# Nanobody substitutions against a Roadblock/LC7 family protein

The target was a Roadblock/LC7 family protein from Catenulispora.

Target sequence: MKPPTSSIALVSELRALREKVVGITDSIISTADGLLVASESDNGSGEQESLAALCAAGVALGTRTAAHVGLGGLRESVIRAAGGHVVFASIGENALLAVVGDEGLDLANLRRELPGAVDVLGKLLAANATT

Starting nanobody, numbered sequentially along the chain: QVQLQESGGGLVQPGGSLRLSCAASGDTFSKMAFGWYRQAPGHQRELVAVKGSDDDTYYTESVKGRFTISRDNARKMVYLQMNSLKPEDTAVYYCNAFRRGPGGRVNRKNDYWGQGTQVTVSS

Modelled complex:
Amino acid sequence: MKPPTSSIALVSELRALREKVVGITDSIISTADGLLVASESDNGSGEQESLAALCAAGVALGTRTAAHVGLGGLRESVIRAAGGHVVFASIGENALLAVVGDEGLDLANLRRELPGAVDVLGKLLAANATT
Amino acid sequence: QVQLQESGGGLVQPGGSLRLSCAASGDTFSKMAFGWYRQAPGHQRELVAVKGSDDDTYYTESVKGRFTISRDNARKMVYLQMNSLKPEDTAVYYCNAFRRGPGGRVNRKNDYWGQGTQVTVSS
């Protein structure tokens, strides 16, 4: 059984998303427990495991917050910072996608592309689980 | 440093076939993953196919069953066999090379692209 390392398919879909959305600098796929599965970055930062853990905590917190105030399930979380955005969303129950963008990020287009990306990644992750 | 040169583009009728080639130079061919992307006028560049160093393949849905990516490590060549071509396949096709690191990481500083080859499908 392979460890939770990415297939070429997972990395390829991160790269495909990058071609569709201006301003993405980093993207990751993580388990819901914060274990890095796949990533793409502009600079090869060595901190992608930390980002995976932080985004998993963020999804858990956002999910709890939305449920607490009676708004239902989390669709996505957006962190707006001085230098850009971090956007993360669940992929099914067991994984997440996180995207980092600079001040040039086309957030509207990212939000248009996110549902399709999440759907494709969910199917790919389900296929990996059966092997 | 990796340099990539595409060839094999041209004009073909719908239903026809074409084989694109990508000649790679550099000392790490066997460690690289290779991909084909395409860009039609007025559209964003889109993924077509990827072949990993360990024989993994991935195809975008619109080309599954019609296109086949392959590699020849001895000759340092990457190929895209395109069958049952449609007018919608008209684009400039780009060869791409990248390296996967530990934990499924890709660093785009080690991402290499060819100059592109034109494929035109029309009567």

All structures and outcomes here came from prediction, and binding was never measured.

## Step 1: Position 58

The first substitution in the binder was Tyr58 to Lys, in CDR2. The tyrosine lay against target Ala9, Ser12, Glu13 and Leu124 and hydrogen-bonded to Glu13.

The modelled interface deteriorated sharply, leaving no reliable binding mode, and the starting design remained the parent. Lysine could in principle pair with Glu13, but probably could not replace the ring's broad packing surface.

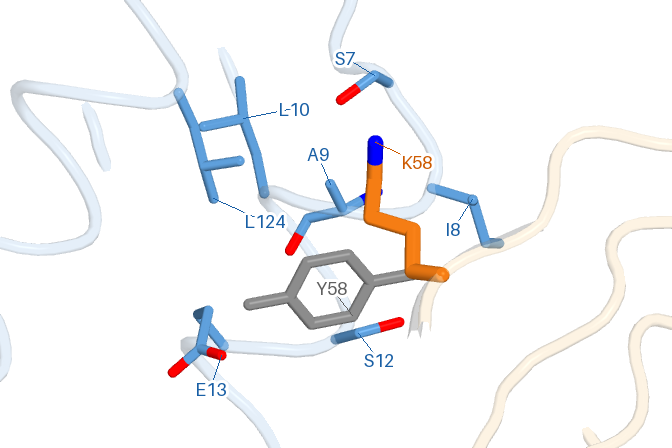
Tyr58 to Lys overlaid on the parent's pose near target Ala9, Ser12, Glu13 and Leu124, with the old side chain gray, the new one orange and target residues blue. These views use one predicted model apiece and draw its polar contacts as dashes; the discussion ignores those that don't recur across predictions.

## Step 2: Positions 109 and 111

Lys109 to Leu and Asp111 to Asn removed charges from CDR3. The lysine touched target Asn43, and the aspartate formed a salt bridge with target Arg15, close to the like-charged Glu40.

The calculation strongly disfavored the pair and could not place the binder with confidence. Losing the salt bridge may have mattered, but neither substitution was tested alone.

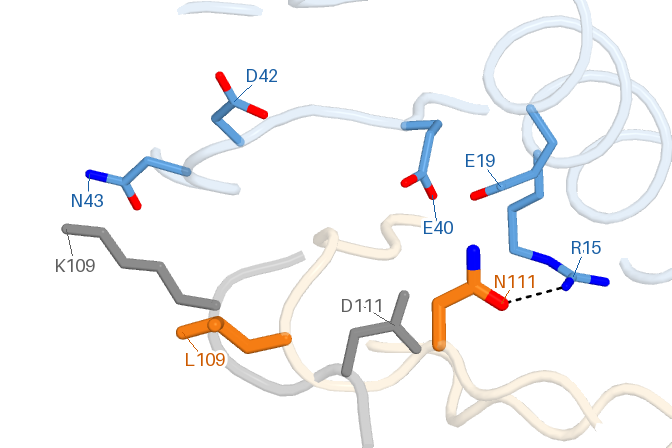
Lys109 to Leu and Asp111 to Asn, with target Arg15, Glu40 and Asn43.

## Step 3: Positions 52 and 106

Gly52 to Thr altered a CDR2 residue that grazed target Ile8. Val106 to Ile enlarged a CDR3 residue that packed against target Val11 and Glu40 and shared backbone hydrogen bonds with Ser39 and Ser41.

A large deterioration followed, with no dependable pose. Either added bulk could have crowded the interface.

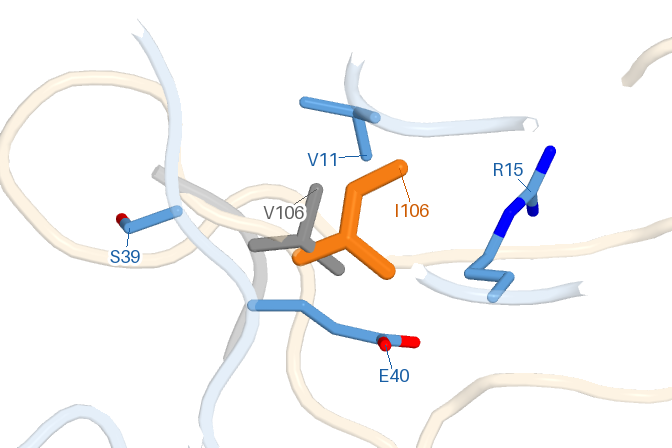
Val106 to Ile, with target Val11, Arg15, Ser39 and Glu40.

## Step 4: Positions 101 and 105

Gly101 to Leu accompanied Arg105 to Lys in CDR3. The glycine had no consistent target contact, while the arginine formed a salt bridge with target Glu49.

The modelled interface improved, and this variant became the parent. Lys105 kept the salt bridge and added packing against target Leu36, while Leu101 made no lasting contact. The new packing or a less flexible loop might explain the gain, which could not be assigned to either substitution.

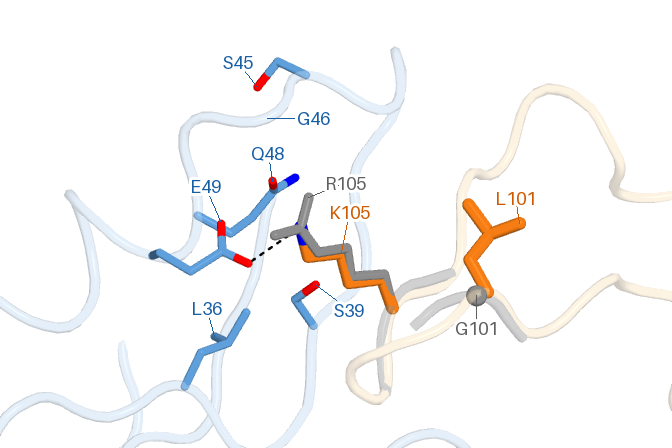
Gly101 to Leu and Arg105 to Lys, with target Leu36, Ser39 and Glu49.

## Step 5: Positions 103 and 104

Gly103 to Leu and Gly104 to Gln gave side chains to neighboring CDR3 residues. The first had brushed target Leu36, Val37 and Ala38; the second hydrogen-bonded to target Ser39, backbone to backbone.

The pair was heavily disfavored, and the binder's placement became uncertain. Approaching this target strand may require glycine's small size or unusual backbone angles at one or both positions.

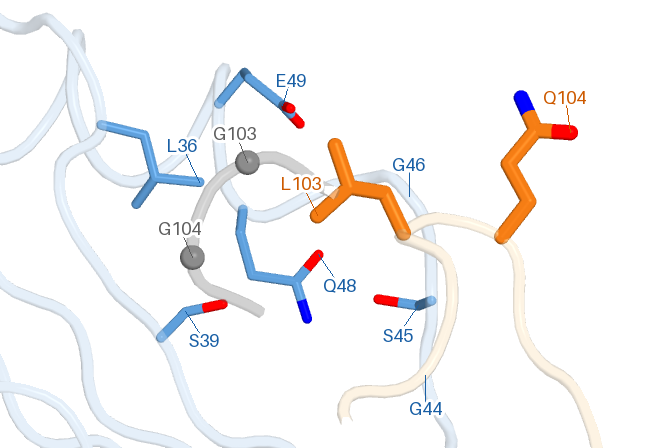
Gly103 to Leu and Gly104 to Gln overlaid on the parent's pose, near target Leu36, Ser39 and Glu49.

## Step 6: Position 98

Phe98 to Ile replaced a CDR3 ring that rested against Ile8 and Arg15 on a target helix.

The modelled interface deteriorated severely, and no credible pose emerged. A shorter, branched side chain probably could not cover the same surface or offer a flat face to the arginine.

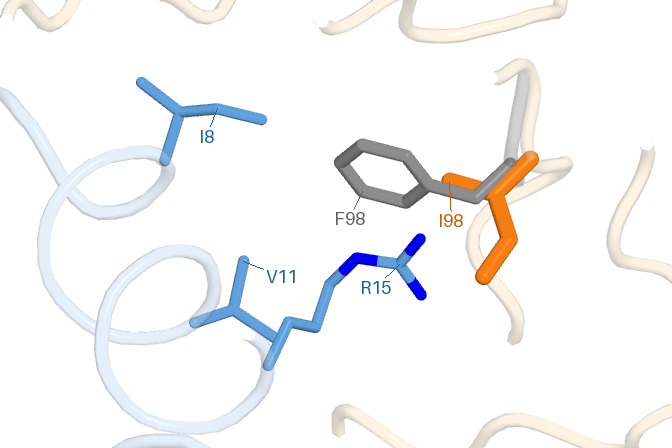
Phe98 to Ile overlaid on the parent's pose, with target Ile8, Val11 and Arg15.

## Step 7: Position 98

Phe98 to Tyr added a hydroxyl to the same ring beside target Ile8 and Arg15.

The calculation disfavored it, though less than isoleucine. Tyr98 packed against target Val11 and Arg15, and binder Arg108 gained contact with target Asp42. The ring seemed to preserve packing, while its hydroxyl may have been awkward to accommodate.

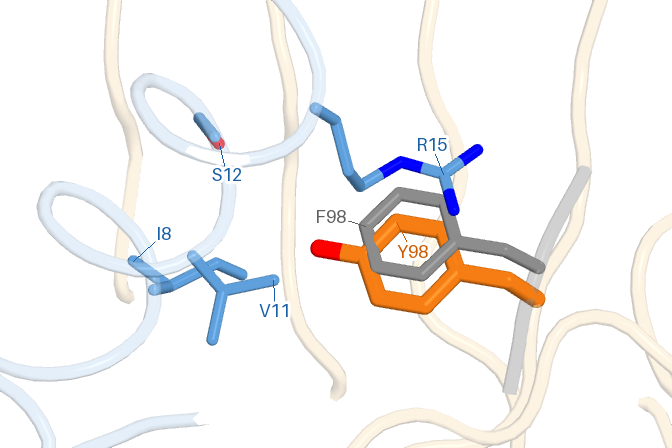
Phe98 to Tyr, with target Ile8, Val11, Ser12 and Arg15.

## Step 8: Position 100

Arg100 to Ile exchanged a long, charged CDR3 side chain that lay against target Ile8 for a compact hydrophobic one.

This was favored by the calculation and carried forward into the new parent. Ile100 packed against both Ser7 and Ile8 of the target, and probably suited that uncharged patch better. The gain came despite binder Tyr58 losing target Ala9 and Leu124, and binder Phe98 losing Ile8.

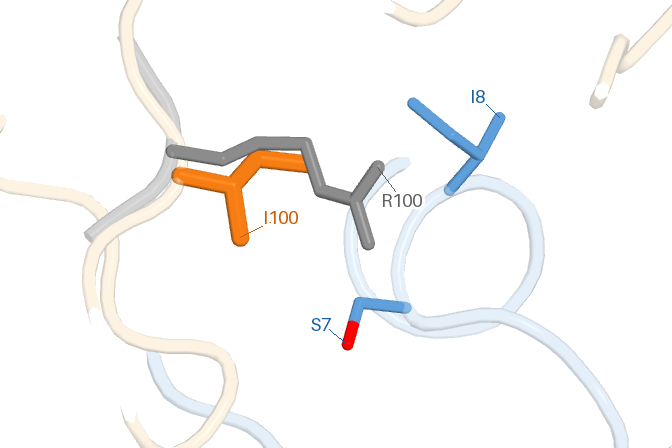
Arg100 to Ile, with target Ser7 and Ile8.

## Step 9: Position 51

Lys51 to Met changed a CDR2 residue with no persistent target contact.

The modelled interface deteriorated. Met51 only skimmed target Ile8. Binder Tyr58 regained target Ala9 and Leu124, but framework Tyr37 lost its packing against target Glu19, and framework Leu47 lost Ser12 and Ala16. The binder may have shifted along the helix, for reasons the local contacts did not reveal.

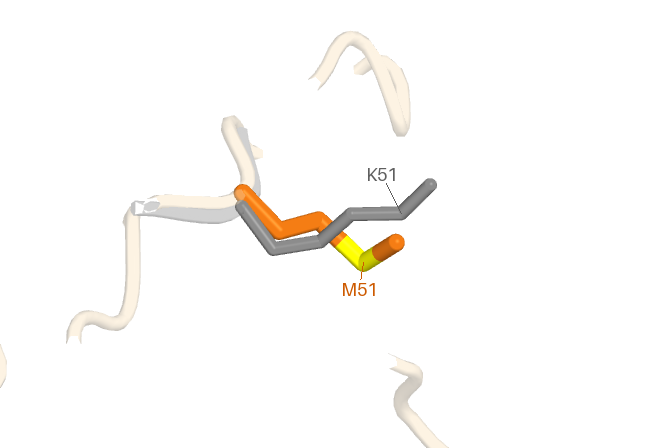
Lys51 to Met, with no target residue near enough to be drawn.

## Step 10: Positions 106 and 111

Val106 to Ser was combined with Asp111 to Gln. The valine packed against target Val11 and Glu40 while pairing with the strand's backbone; the aspartate bridged to target Arg15.

The calculation disfavored the combination. Ser106 kept the backbone pairing and hydrogen-bonded to Glu40 but lost Val11, while Gln111 held Arg15 through a neutral hydrogen bond. These polar contacts apparently did not make up for the lost hydrophobic packing, the lost charge pairing, or both.

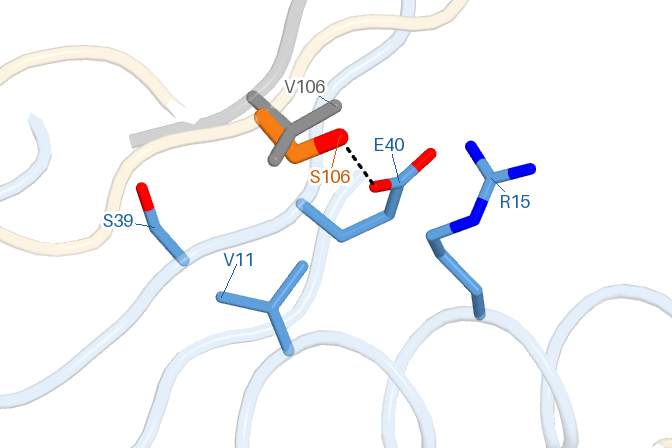
Val106 to Ser, with target Val11, Arg15, Ser39 and Glu40.

## Step 11: Positions 105 and 107

Lys105 to Arg came with Asn107 to Val. The lysine contacted target Leu36 and Glu49; the asparagine lay against target Asn43 and Gly44, hydrogen-bonding to the latter's backbone.

The modelled interface was essentially unchanged in quality, and the parent was kept. Both replacements retained the packing but lost the polar interactions. A new backbone hydrogen bond from binder Lys109 to target Asp42 may have compensated.

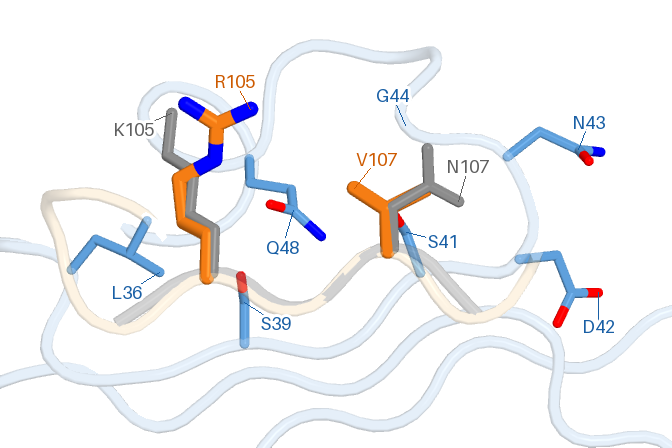
Lys105 to Arg and Asn107 to Val, with target Leu36, Asn43 and Gly44.

## Step 12: Positions 34 and 107

Phe34 to Met changed a CDR1 residue with no regular target contact. Asn107 to Asp placed a negative charge against target Asn43 and Gly44.

This variant was disfavored. Met34 made no stable contact, Asp107 only grazed target Ser41, Asp42 and Gly44, and the framework lost the same packing as in step 9. Repulsion from target Asp42 was plausible, as was an indirect effect of Met34.

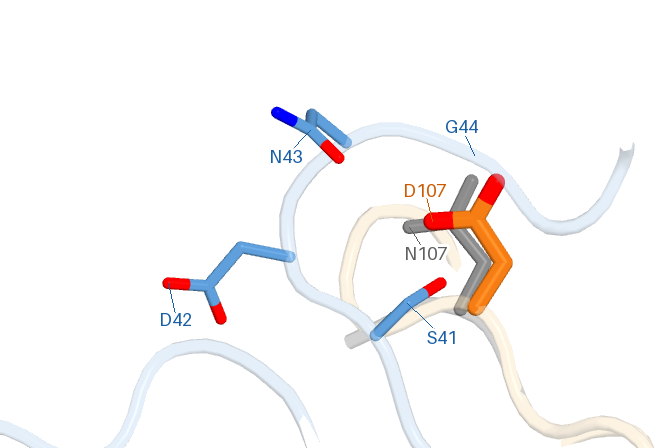
Asn107 to Asp, with target Ser41, Asp42, Asn43 and Gly44.

## Step 13: Positions 57 and 108

Thr57 to Trp enlarged a CDR2 residue at the fringe of target Ile8. Arg108 to Ser shortened a residue that packed against target Glu40 and the like-charged Arg18, bridged to Asp42 and paired with the Ser41 backbone.

The calculation was about indifferent, so the parent stayed. Trp57 reached target Pro4. Ser108 kept the packing and backbone pairing and hydrogen-bonded to Ser41 and Asp42. Relief from repulsion, or the tryptophan's contact, may have offset the missing salt bridge.

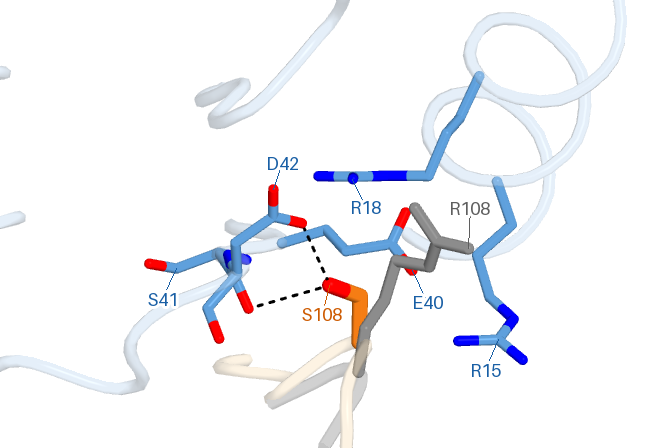
Arg108 to Ser, with target Arg18, Glu40, Ser41 and Asp42.

## Step 14: Positions 52 and 58

Gly52 to Gln and Tyr58 to Leu both fell in CDR2. The glycine lightly touched target Ile8; the tyrosine covered target Ser12 and Glu13 and hydrogen-bonded to the glutamate.

Here the modelled interface deteriorated. Gln52 remained marginal, Leu58 packed only against target Ala9, and framework packing along the helix again receded. This was consistent with a need for tyrosine's ring and hydroxyl, although Gln52 could have contributed.

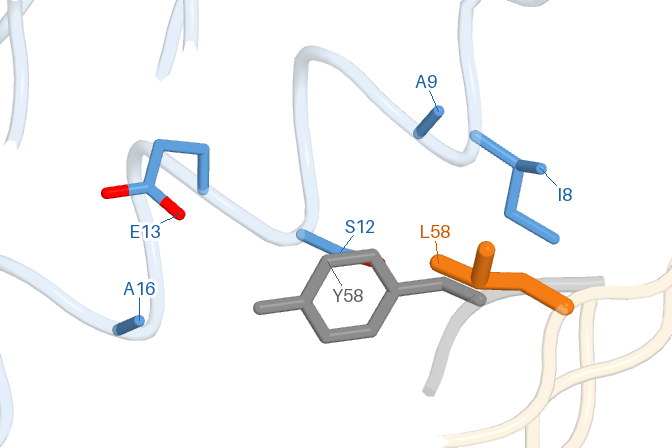
Tyr58 to Leu, with target Ala9, Ser12 and Glu13.

## Step 15: Positions 98 and 107

Phe98 to Leu was paired with Asn107 to Ser. In this parent the ring contacted target Val11 and Arg15, and the asparagine held target Asn43 and Gly44.

The calculation disfavored the pair by a wide margin. Leu98 kept only Arg15, Ser107 scarcely reached the target loop, and binder Tyr37 lost its hydrogen bond to Arg15. Both smaller side chains may have underfilled their sites.

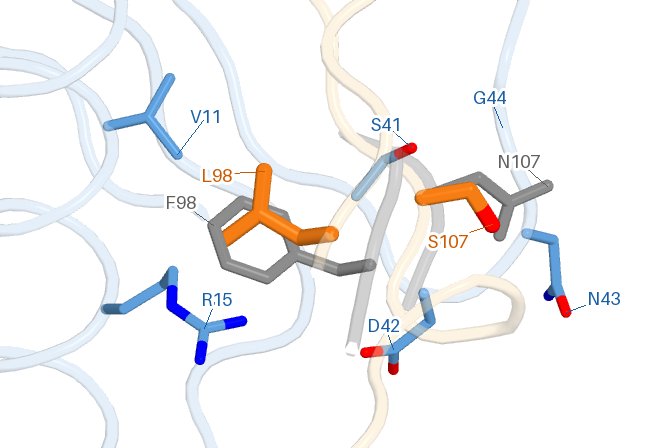
Phe98 to Leu and Asn107 to Ser, with target Val11, Arg15, Asn43 and Gly44.

## Step 16: Positions 50 and 98

Val50 to Ile extended a CDR2 side chain resting on target Ile8, while Phe98 to Tyr altered the ring beside target Val11 and Arg15.

The modelled interface deteriorated greatly. Ile50 additionally reached target Ser12, and Tyr98 hydrogen-bonded to that serine but lost Val11. Binder Asp56 lost its hydrogen bond to target Ser6. The enlarged side chains may have crowded each other around Ser12.

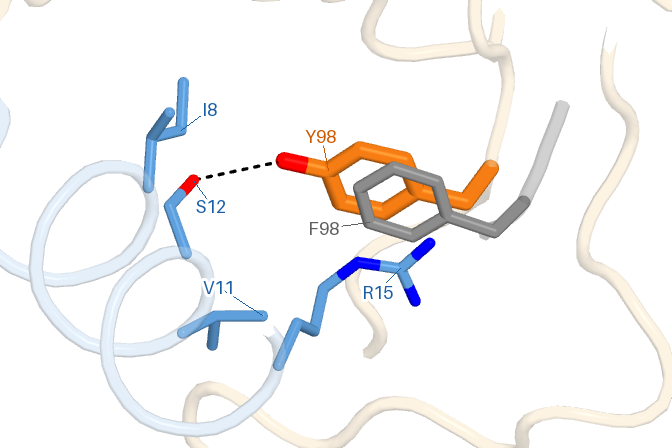
Phe98 to Tyr, with target Ile8, Val11, Ser12 and Arg15.

## What the predictions favored

The best design was the step 8 variant, carrying Arg100 to Ile, Gly101 to Leu and Arg105 to Lys. Its modelled interface was confidently placed and greatly improved over the start.

Final sequence: QVQLQESGGGLVQPGGSLRLSCAASGDTFSKMAFGWYRQAPGHQRELVAVKGSDDDTYYTESVKGRFTISRDNARKMVYLQMNSLKPEDTAVYYCNAFRILPGGKVNRKNDYWGQGTQVTVSS

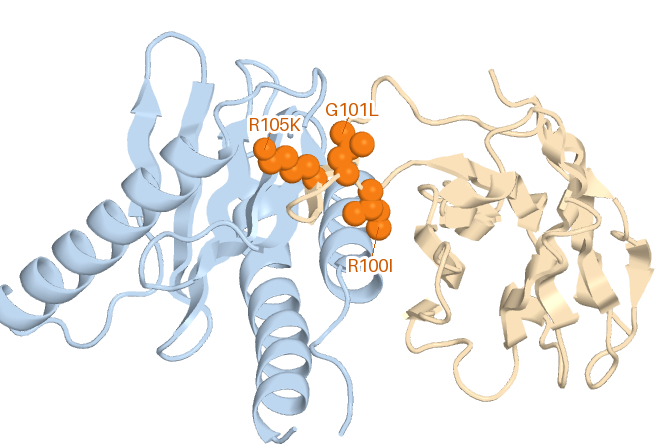
The final complex, with the target pale blue, the binder pale orange and side chains that differ from the start as orange spheres.

Along the target helix, the predictions favored hydrophobic binder residues: isoleucine at 100 against Ser7 and Ile8, and phenylalanine at 98 against Val11 and Arg15. Tyrosine at binder position 58 suited target Ser12 and Glu13. Target Arg15 drew polar contacts from binder Tyr37, Asn96 and Asp111. Framework Arg45 paired with target Glu19, and Leu47 covered target Ser12 and Ala16.

At the target strand, the best design paired binder Gly104, Val106 and Arg108 with the backbone of Ser39 and Ser41, and set Lys105 against target Leu36 and Glu49. In combined substitutions, binder position 107 tolerated valine and position 108 tolerated serine.

The predictions argued most directly against replacing binder Phe98, or putting lysine at 58 or methionine at 51. Paired substitutions also cautioned against adding bulk at 50, 52, 103, 104 or 106, neutralizing Asp111, and placing serine at 106 or aspartate or serine at 107.